Engineer: The target is the ArnR1-like winged helix-turn-helix domain-containing protein from a Woesearchaeota archaeon, possibly just one domain of it: MVQKRKFTEIRELLLFSLARGQQTINSLSKSAGVNWKTTENHLIHLIGMGWVREVLHIPYVRIYELTDMGQEKVRKLQQRQPHISVDVDKLGIPNPNGA

The starting design is an 88-residue minibinder: MREFLRIFREFYREARDPRTRRVFKLTMAALLENALRRDPNGDGDPEELLRLLDNMSFEELLRRFEKYHPAKMSEEHIDFFREFLREQ

Predicted complex (target, then binder):
């Protein structure tokens, strides 16, 4: 029970990542810590909710962004969970500033 | 490769909208990432690319693109960028 992440946790991580702007599906998968198929399934759900839209879908490139409704959803979620961040050490390589 | 770079340079010069510029940047980054992951002799680091992308200039990304000789762009990519440019 403690080991499994809920669908809502994964979807919130995806929404938080998209709060930084348009993202590729690869960046989203990495940020949420789930494989690309799981990421795609959650994005389909978030698109259905009207929170995310697909900006581009061509070979090797899929780009997503928040809708206005999605931005409002993220704002509400950040008020309740202001410490949630996925930018720290997500790729394992520190930038010049040591982040 | 020369046609691809010419088209991307043209798009970069003509794109004025920040959202459009980011789409071009993300597209180049995705193509470069794919090339880095497939290159058996590559000393590139796709994870570094993902980490630095938000702070990387378009010119730096283009320079890396030239260095690593990424996978061929399809005519679908070229047609998409032409249409994207018309909409700005």
């Amino acid at each position: 029970m403690v080991q499994k992440r809920k669908f809502t946790e994964i979807r919130e991580l995806l929404l938080f990542s998209l709060a930084r702007g348009q993202q590729t599906i690869n960046s989203l998968s990495k940020s949420a810590g789930v494989n690309w198929k799981t990421t795609e399934n959650h994005l389909i759900h978030l698109i259905g909710m009207g929170w995310v839209r697909e900006v581009l879908h061509i070979p090797y490139v899929r780009i997503y962004e928040l809708t206005d409704m999605g931005q409002e959803k993220v704002r509400k979620l950040q008020q309740r969970q202001p410490h949630i961040s996925v930018d720290v050490d997500k790729l394992g390589i520190p930038n010049p500033n040591g982040a | 490769m020369r046609e691809f770079l010419r088209i991307f340079r043209e798009f970069y010069r003509e794109a004025r909208d920040p959202r459009t510029r980011r789409v071009f940047k993300l597209t180049m980054a995705a193509l470069l990432e794919n090339a880095l992951r497939r290159d058996p002799n590559g000393d590139g680091d796709p994870e570094e690319l993902l980490r630095l992308l938000d702070n990387m200039s378009f010119e730096e990304l283009l320079r890396r693109f030239e260095k690593y000789h990424p996978a061929k762009m399809s005519e679908e990519h070229i047609d998409f960028f032409r249409e994207f440019l018309r909409e700005q």

What is the site like?

Analyst: Target strands supply hydrophobic V55, L56, I58, V61 and I63, plus charged R53 and E65. Loops add Q22, Q23, T24, P59 and Y60, and helical residues N26, S27 and K30 form a polar patch. All structures and outcomes here are computed, not measured.

Engineer: Each candidate is compared with the parent, the best design so far. What about R51→W in binder helix 3, where the arginine has no steady target contact?

Analyst: The modelled interface deteriorates, and the binder has no dependable placement. The arginine's contacts don't explain this.

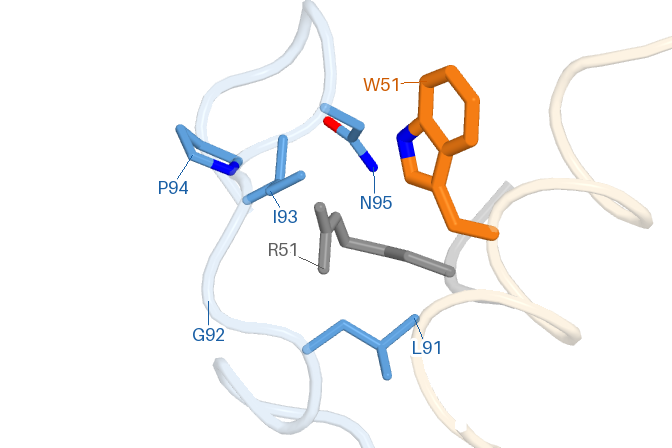
R51→W overlaid on the parent's pose near target L91 to N95, with the old side chain gray, the new one orange and target residues blue. Throughout, dashed lines are the polar contacts of just the one model drawn; the text follows the consensus of the predictions, so the two can differ.

Engineer: V23→H changes a helix 2 valine that grazes target Q22, V55, L56 and I63.

Analyst: That is expected to hurt badly. The pose becomes uncertain, probably because a larger, polar ring fits poorly against this mostly hydrophobic patch.

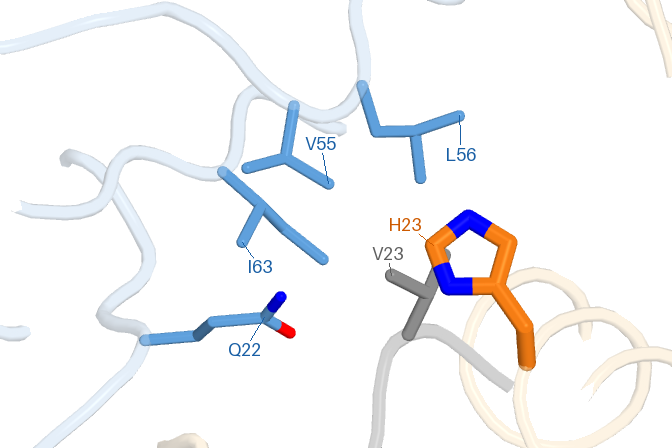
V23→H beside target Q22, V55, L56 and I63.

Engineer: And R19→S/L50→E? Binder R19, in helix 2, forms a salt bridge with target E65 near like-charged R53. L50, in helix 3, brushes target S27.

Analyst: The pair is expected to hurt, and leaves the docking unclear. Losing the salt bridge or charging a hydrophobic position could each be responsible.

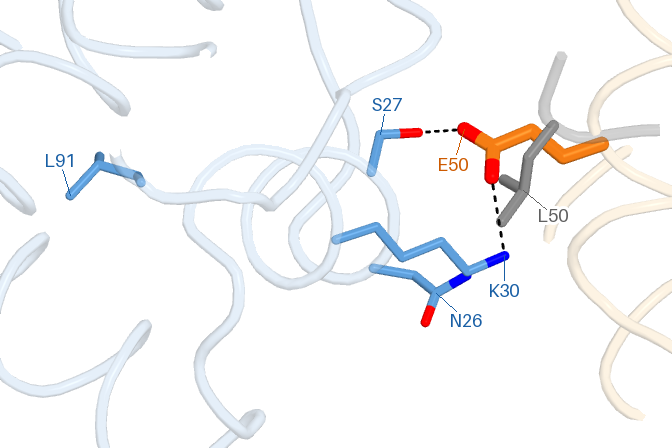
L50→E near target N26, S27, K30 and L91.

Engineer: Binder R22, in helix 2, lies against target Q22 and hydrogen-bonds to its backbone. What does R22→P do?

Analyst: The modelled interface deteriorates sharply, with no reliable pose. Proline cannot donate that hydrogen bond and likely distorts the helix too.

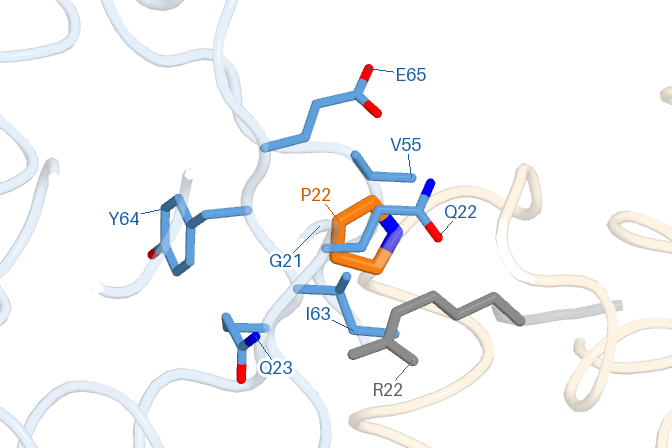
R22→P overlaid on the parent's pose near target G21, Q22 and Q23.

Engineer: Take L31→A/F80→D. Binder L31, in helix 2, rests on target V61, and F80, in helix 5, covers target L56 and I58.

Analyst: Together they are expected to hurt greatly, and no clear binding mode emerges. Alanine removes hydrophobic bulk and aspartate puts a charge against a nonpolar surface, so either could be the cause.

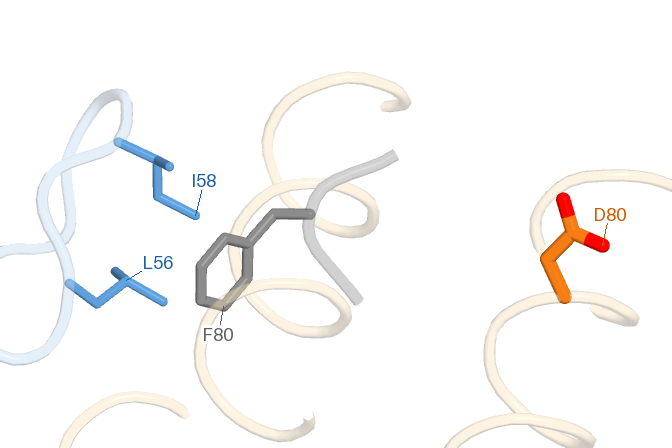
F80→D overlaid on the parent's pose beside target L56 and I58.

Engineer: How about R22→D, at the arginine bonded to the backbone of target Q22?

Analyst: The modelled interface deteriorates, though less than with proline. Placement is again uncertain. Short, negative aspartate presumably cannot replace arginine as a long-reaching hydrogen-bond donor.

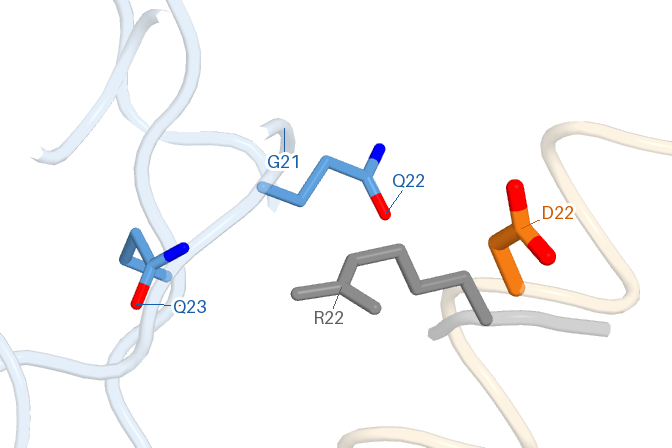
R22→D near target G21, Q22 and Q23.

Engineer: F80→H replaces the ring lying over target L56 and I58.

Analyst: The modelled interface improves, making this the parent. H80 keeps contact with I58, and binder F84 now meets target V55. A smaller ring may let helix 5 settle better along the strand.

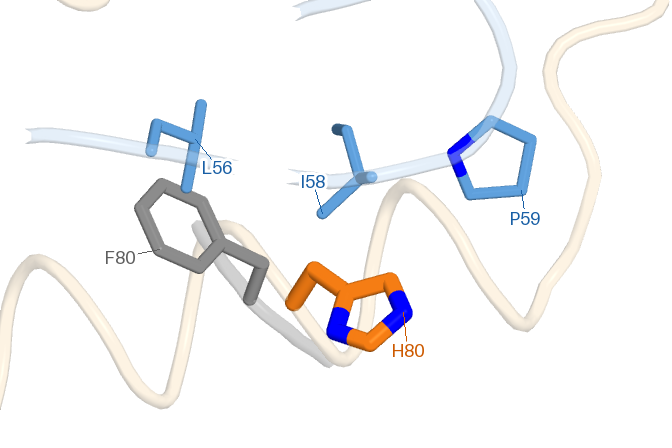
F80→H beside target L56, I58 and P59.

Engineer: Consider L26→F/L50→F/H77→F. Binder L26, in helix 2, nestles among target Q22, Q23, T24 and I63. L50 now touches target K30. H77, in helix 5, contacts target I58 and P59 and hydrogen-bonds to the P59 backbone.

Analyst: This is expected to hurt severely, and the pose is unresolved. The rings may crowd the interface, and F77 cannot make the hydrogen bond, but no single replacement can be blamed.

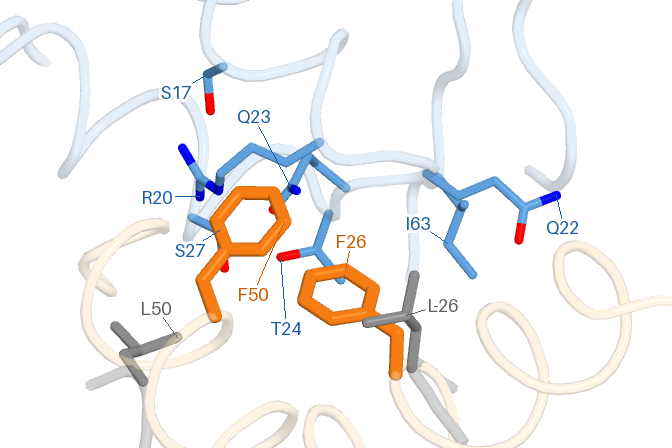
L26→F and L50→F overlaid on the parent's pose near target Q22, Q23, T24, S27 and I63.

Engineer: What of R19→A/L26→E/E33→Q? Besides the R19 salt bridge and the L26 packing, it involves binder E33 in helix 2, which touches and hydrogen-bonds to target N26.

Analyst: The modelled interface deteriorates greatly, without a trustworthy pose. A charge beside target I63 is a plausible cause, as is losing the bridge to E65 or altering the bond to N26.

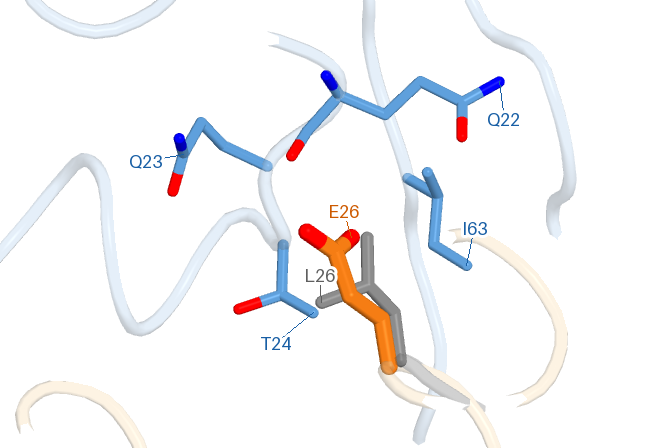
L26→E overlaid on the parent's pose among target Q22, Q23, T24 and I63.

Engineer: L53→I/F81→L changes binder helices 3 and 5. Neither old residue contacts the target consistently.

Analyst: The pair is expected to help and becomes the parent. L81 reaches target I58, while I53 stays off the interface. The added hydrophobic contact could explain the gain, but so could changed packing within the binder.

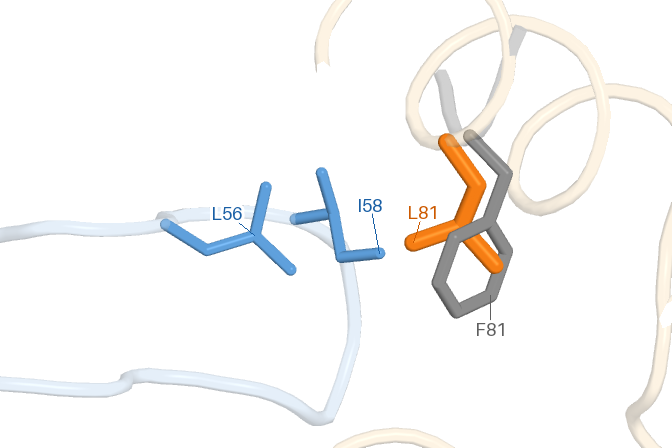
F81→L near target L56 and I58.

Engineer: And N55→S/M73→Q, in binder helix 3 and a loop? These also lack steady target contacts.

Analyst: The modelled interface is about as good as before, so the parent stays. Q73 meets target Y60, while binder H77 loses its packing against P59, and the two may offset each other. S55 makes no lasting contact.

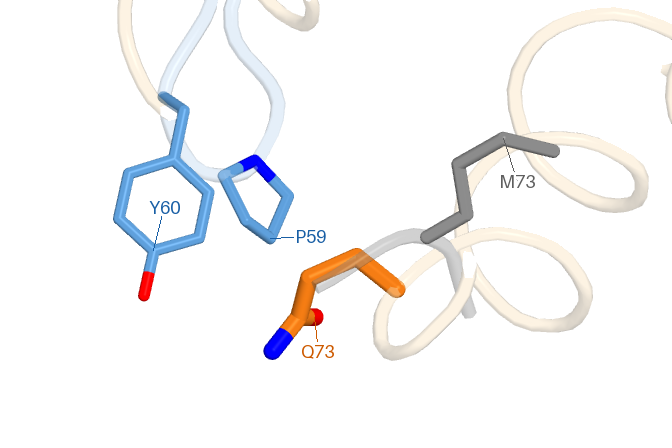
M73→Q near target P59 and Y60.

Engineer: What happens with F24→L/N34→H/M73→Q? Binder N34, in helix 2, leans on target Y60. F24, in the same helix, and M73 have no regular target partner.

Analyst: The modelled interface improves, and all three are carried forward. H34 still touches Y60, while L24 and Q73 make no steady contact. A histidine ring may suit the tyrosine better, though its contribution isn't isolated.

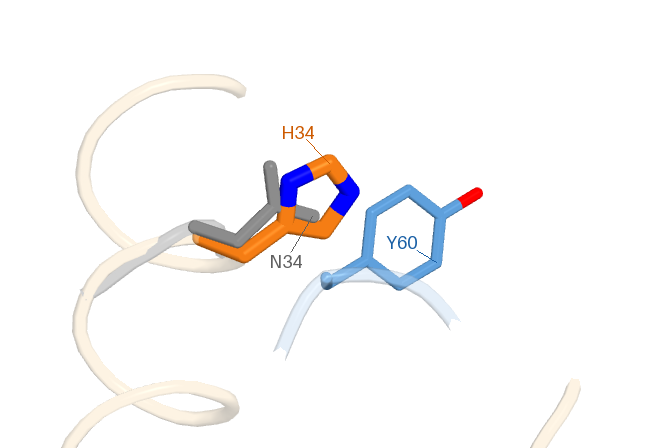
N34→H beside target Y60, with the old binder overlaid on the new pose.

Engineer: What about N55→S alone, at that noncontacting helix 3 position?

Analyst: It is expected to make little difference, and the parent is retained. Serine doesn't engage the target either, so this looks like a neutral exchange of small polar residues.

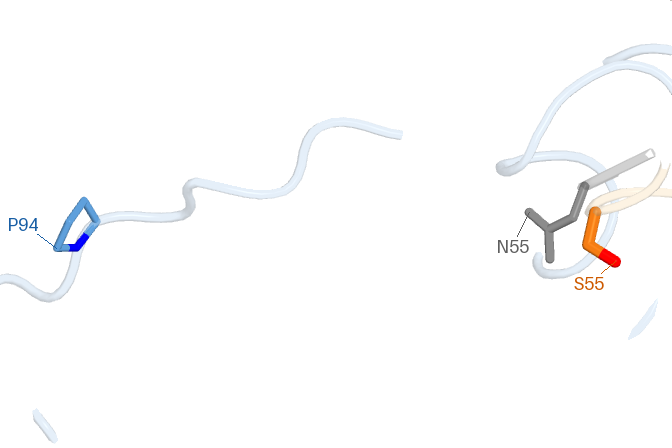
N55→S with target P94.

Engineer: L26→G/H80→F changes the binder leucine among target Q22, Q23, T24 and I63, and the histidine on target I58.

Analyst: The modelled interface deteriorates heavily, and the binder's position becomes doubtful. Glycine likely leaves a cavity and loosens helix 2, but phenylalanine already compared unfavorably with histidine at 80, so both may contribute.

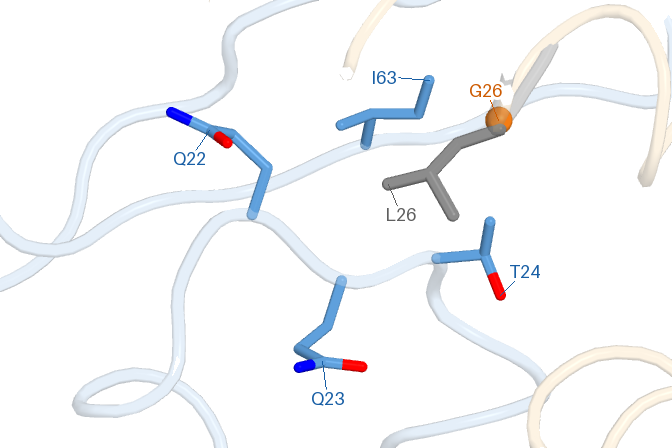
L26→G overlaid on the parent's pose among target Q22, Q23, T24 and I63.

Engineer: Binder E47, in helix 3, forms a salt bridge with target K30. How does E47→A fare?

Analyst: It is expected to hurt. A47 has no steady contact, and although binder V23 gains one with target Q22, that apparently cannot make up for the lost charge pair.

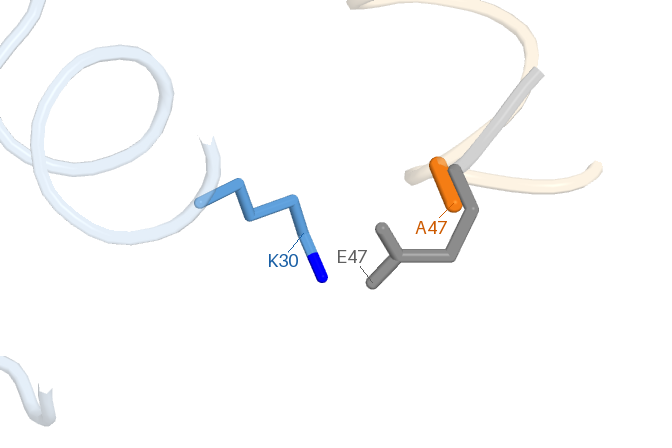
E47→A near target K30.

Engineer: Then R22→T/E33→K? In this parent, binder R22 bonds to the target Q22 backbone and touches Q22 and P96. E33 bonds to target N26.

Analyst: The modelled interface deteriorates markedly. T22 only skims Q22, and K33 doesn't hold N26. Binder L26 also loses target Q23, while E47 and L50 lose K30. Removing both polar anchors may shift the binder, though their shares can't be separated.

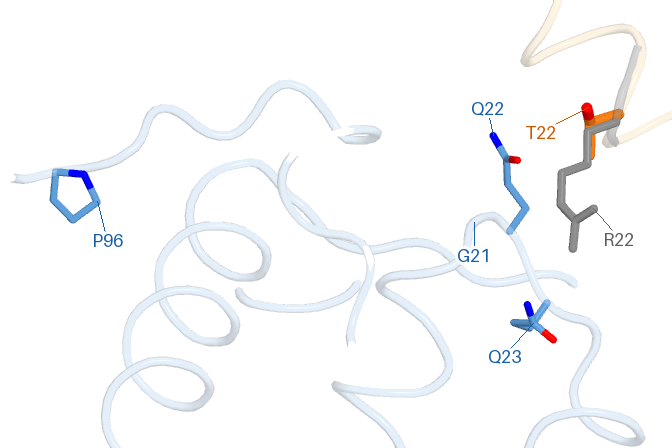
R22→T near target G21, Q22, Q23 and P96.

Engineer: And E33→G by itself, at the glutamate bonded to target N26?

Analyst: That is expected to hurt a great deal. G33 makes no steady contact, and binder L50 loses target K30, although V23 picks up Q22. The missing hydrogen bond probably matters, and glycine may also weaken the helix.

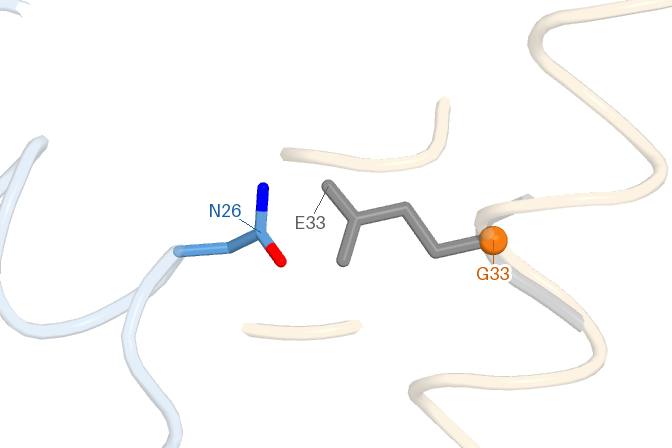
E33→G near target N26.

Engineer: Which design comes out best overall?

Analyst: The one carrying F24→L/N34→H/L53→I/M73→Q/F80→H/F81→L. Its modelled interface improves greatly on the start and is confidently predicted: MREFLRIFREFYREARDPRTRRVLKLTMAALLEHALRRDPNGDGDPEELLRLIDNMSFEELLRRFEKYHPAKQSEEHIDHLREFLREQ

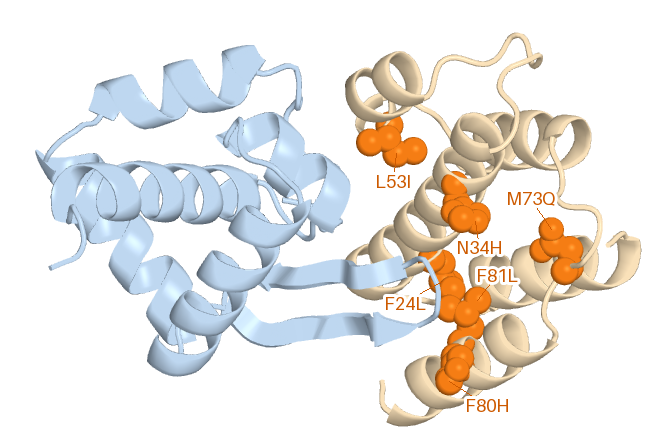
The final complex, with the target pale blue, the binder pale orange and side chains that differ from the start as orange spheres.

Engineer: So what does this target want from a binder?

Analyst: The predictions favor a snug helix 2 held by polar anchors. Binder R22 supplies a long hydrogen-bond donor for the target Q22 backbone, E33 an acceptor for N26, and E47 a negative charge for K30. Single replacements support each of these. The bridge from R19 to target E65 persists, but R19 is only ever changed alongside other residues.

For packing, they favor a small hydrophobic residue at binder 23 against target V55. The best design also keeps L26 by target T24 and I63, and T27, A30 and L31 against V61, though none is varied alone. Binder H34 meets target Y60, and L50 meets S27 and K30.

In helix 5, histidine is preferred to phenylalanine at binder 80, against target I58. Binder H77 bonds to the P59 backbone, and F84 covers target V55 and L56. The L81 contact with I58 is no longer steady in the final model.

The predictions argue against removing the polar anchors, putting proline or glycine at contact positions in helix 2, and placing histidine at binder 23 or tryptophan at 51. More tentatively, since the evidence comes from combined replacements, avoid acids at binder 26, 50 and 80, and phenylalanine at 26, 50 and 77.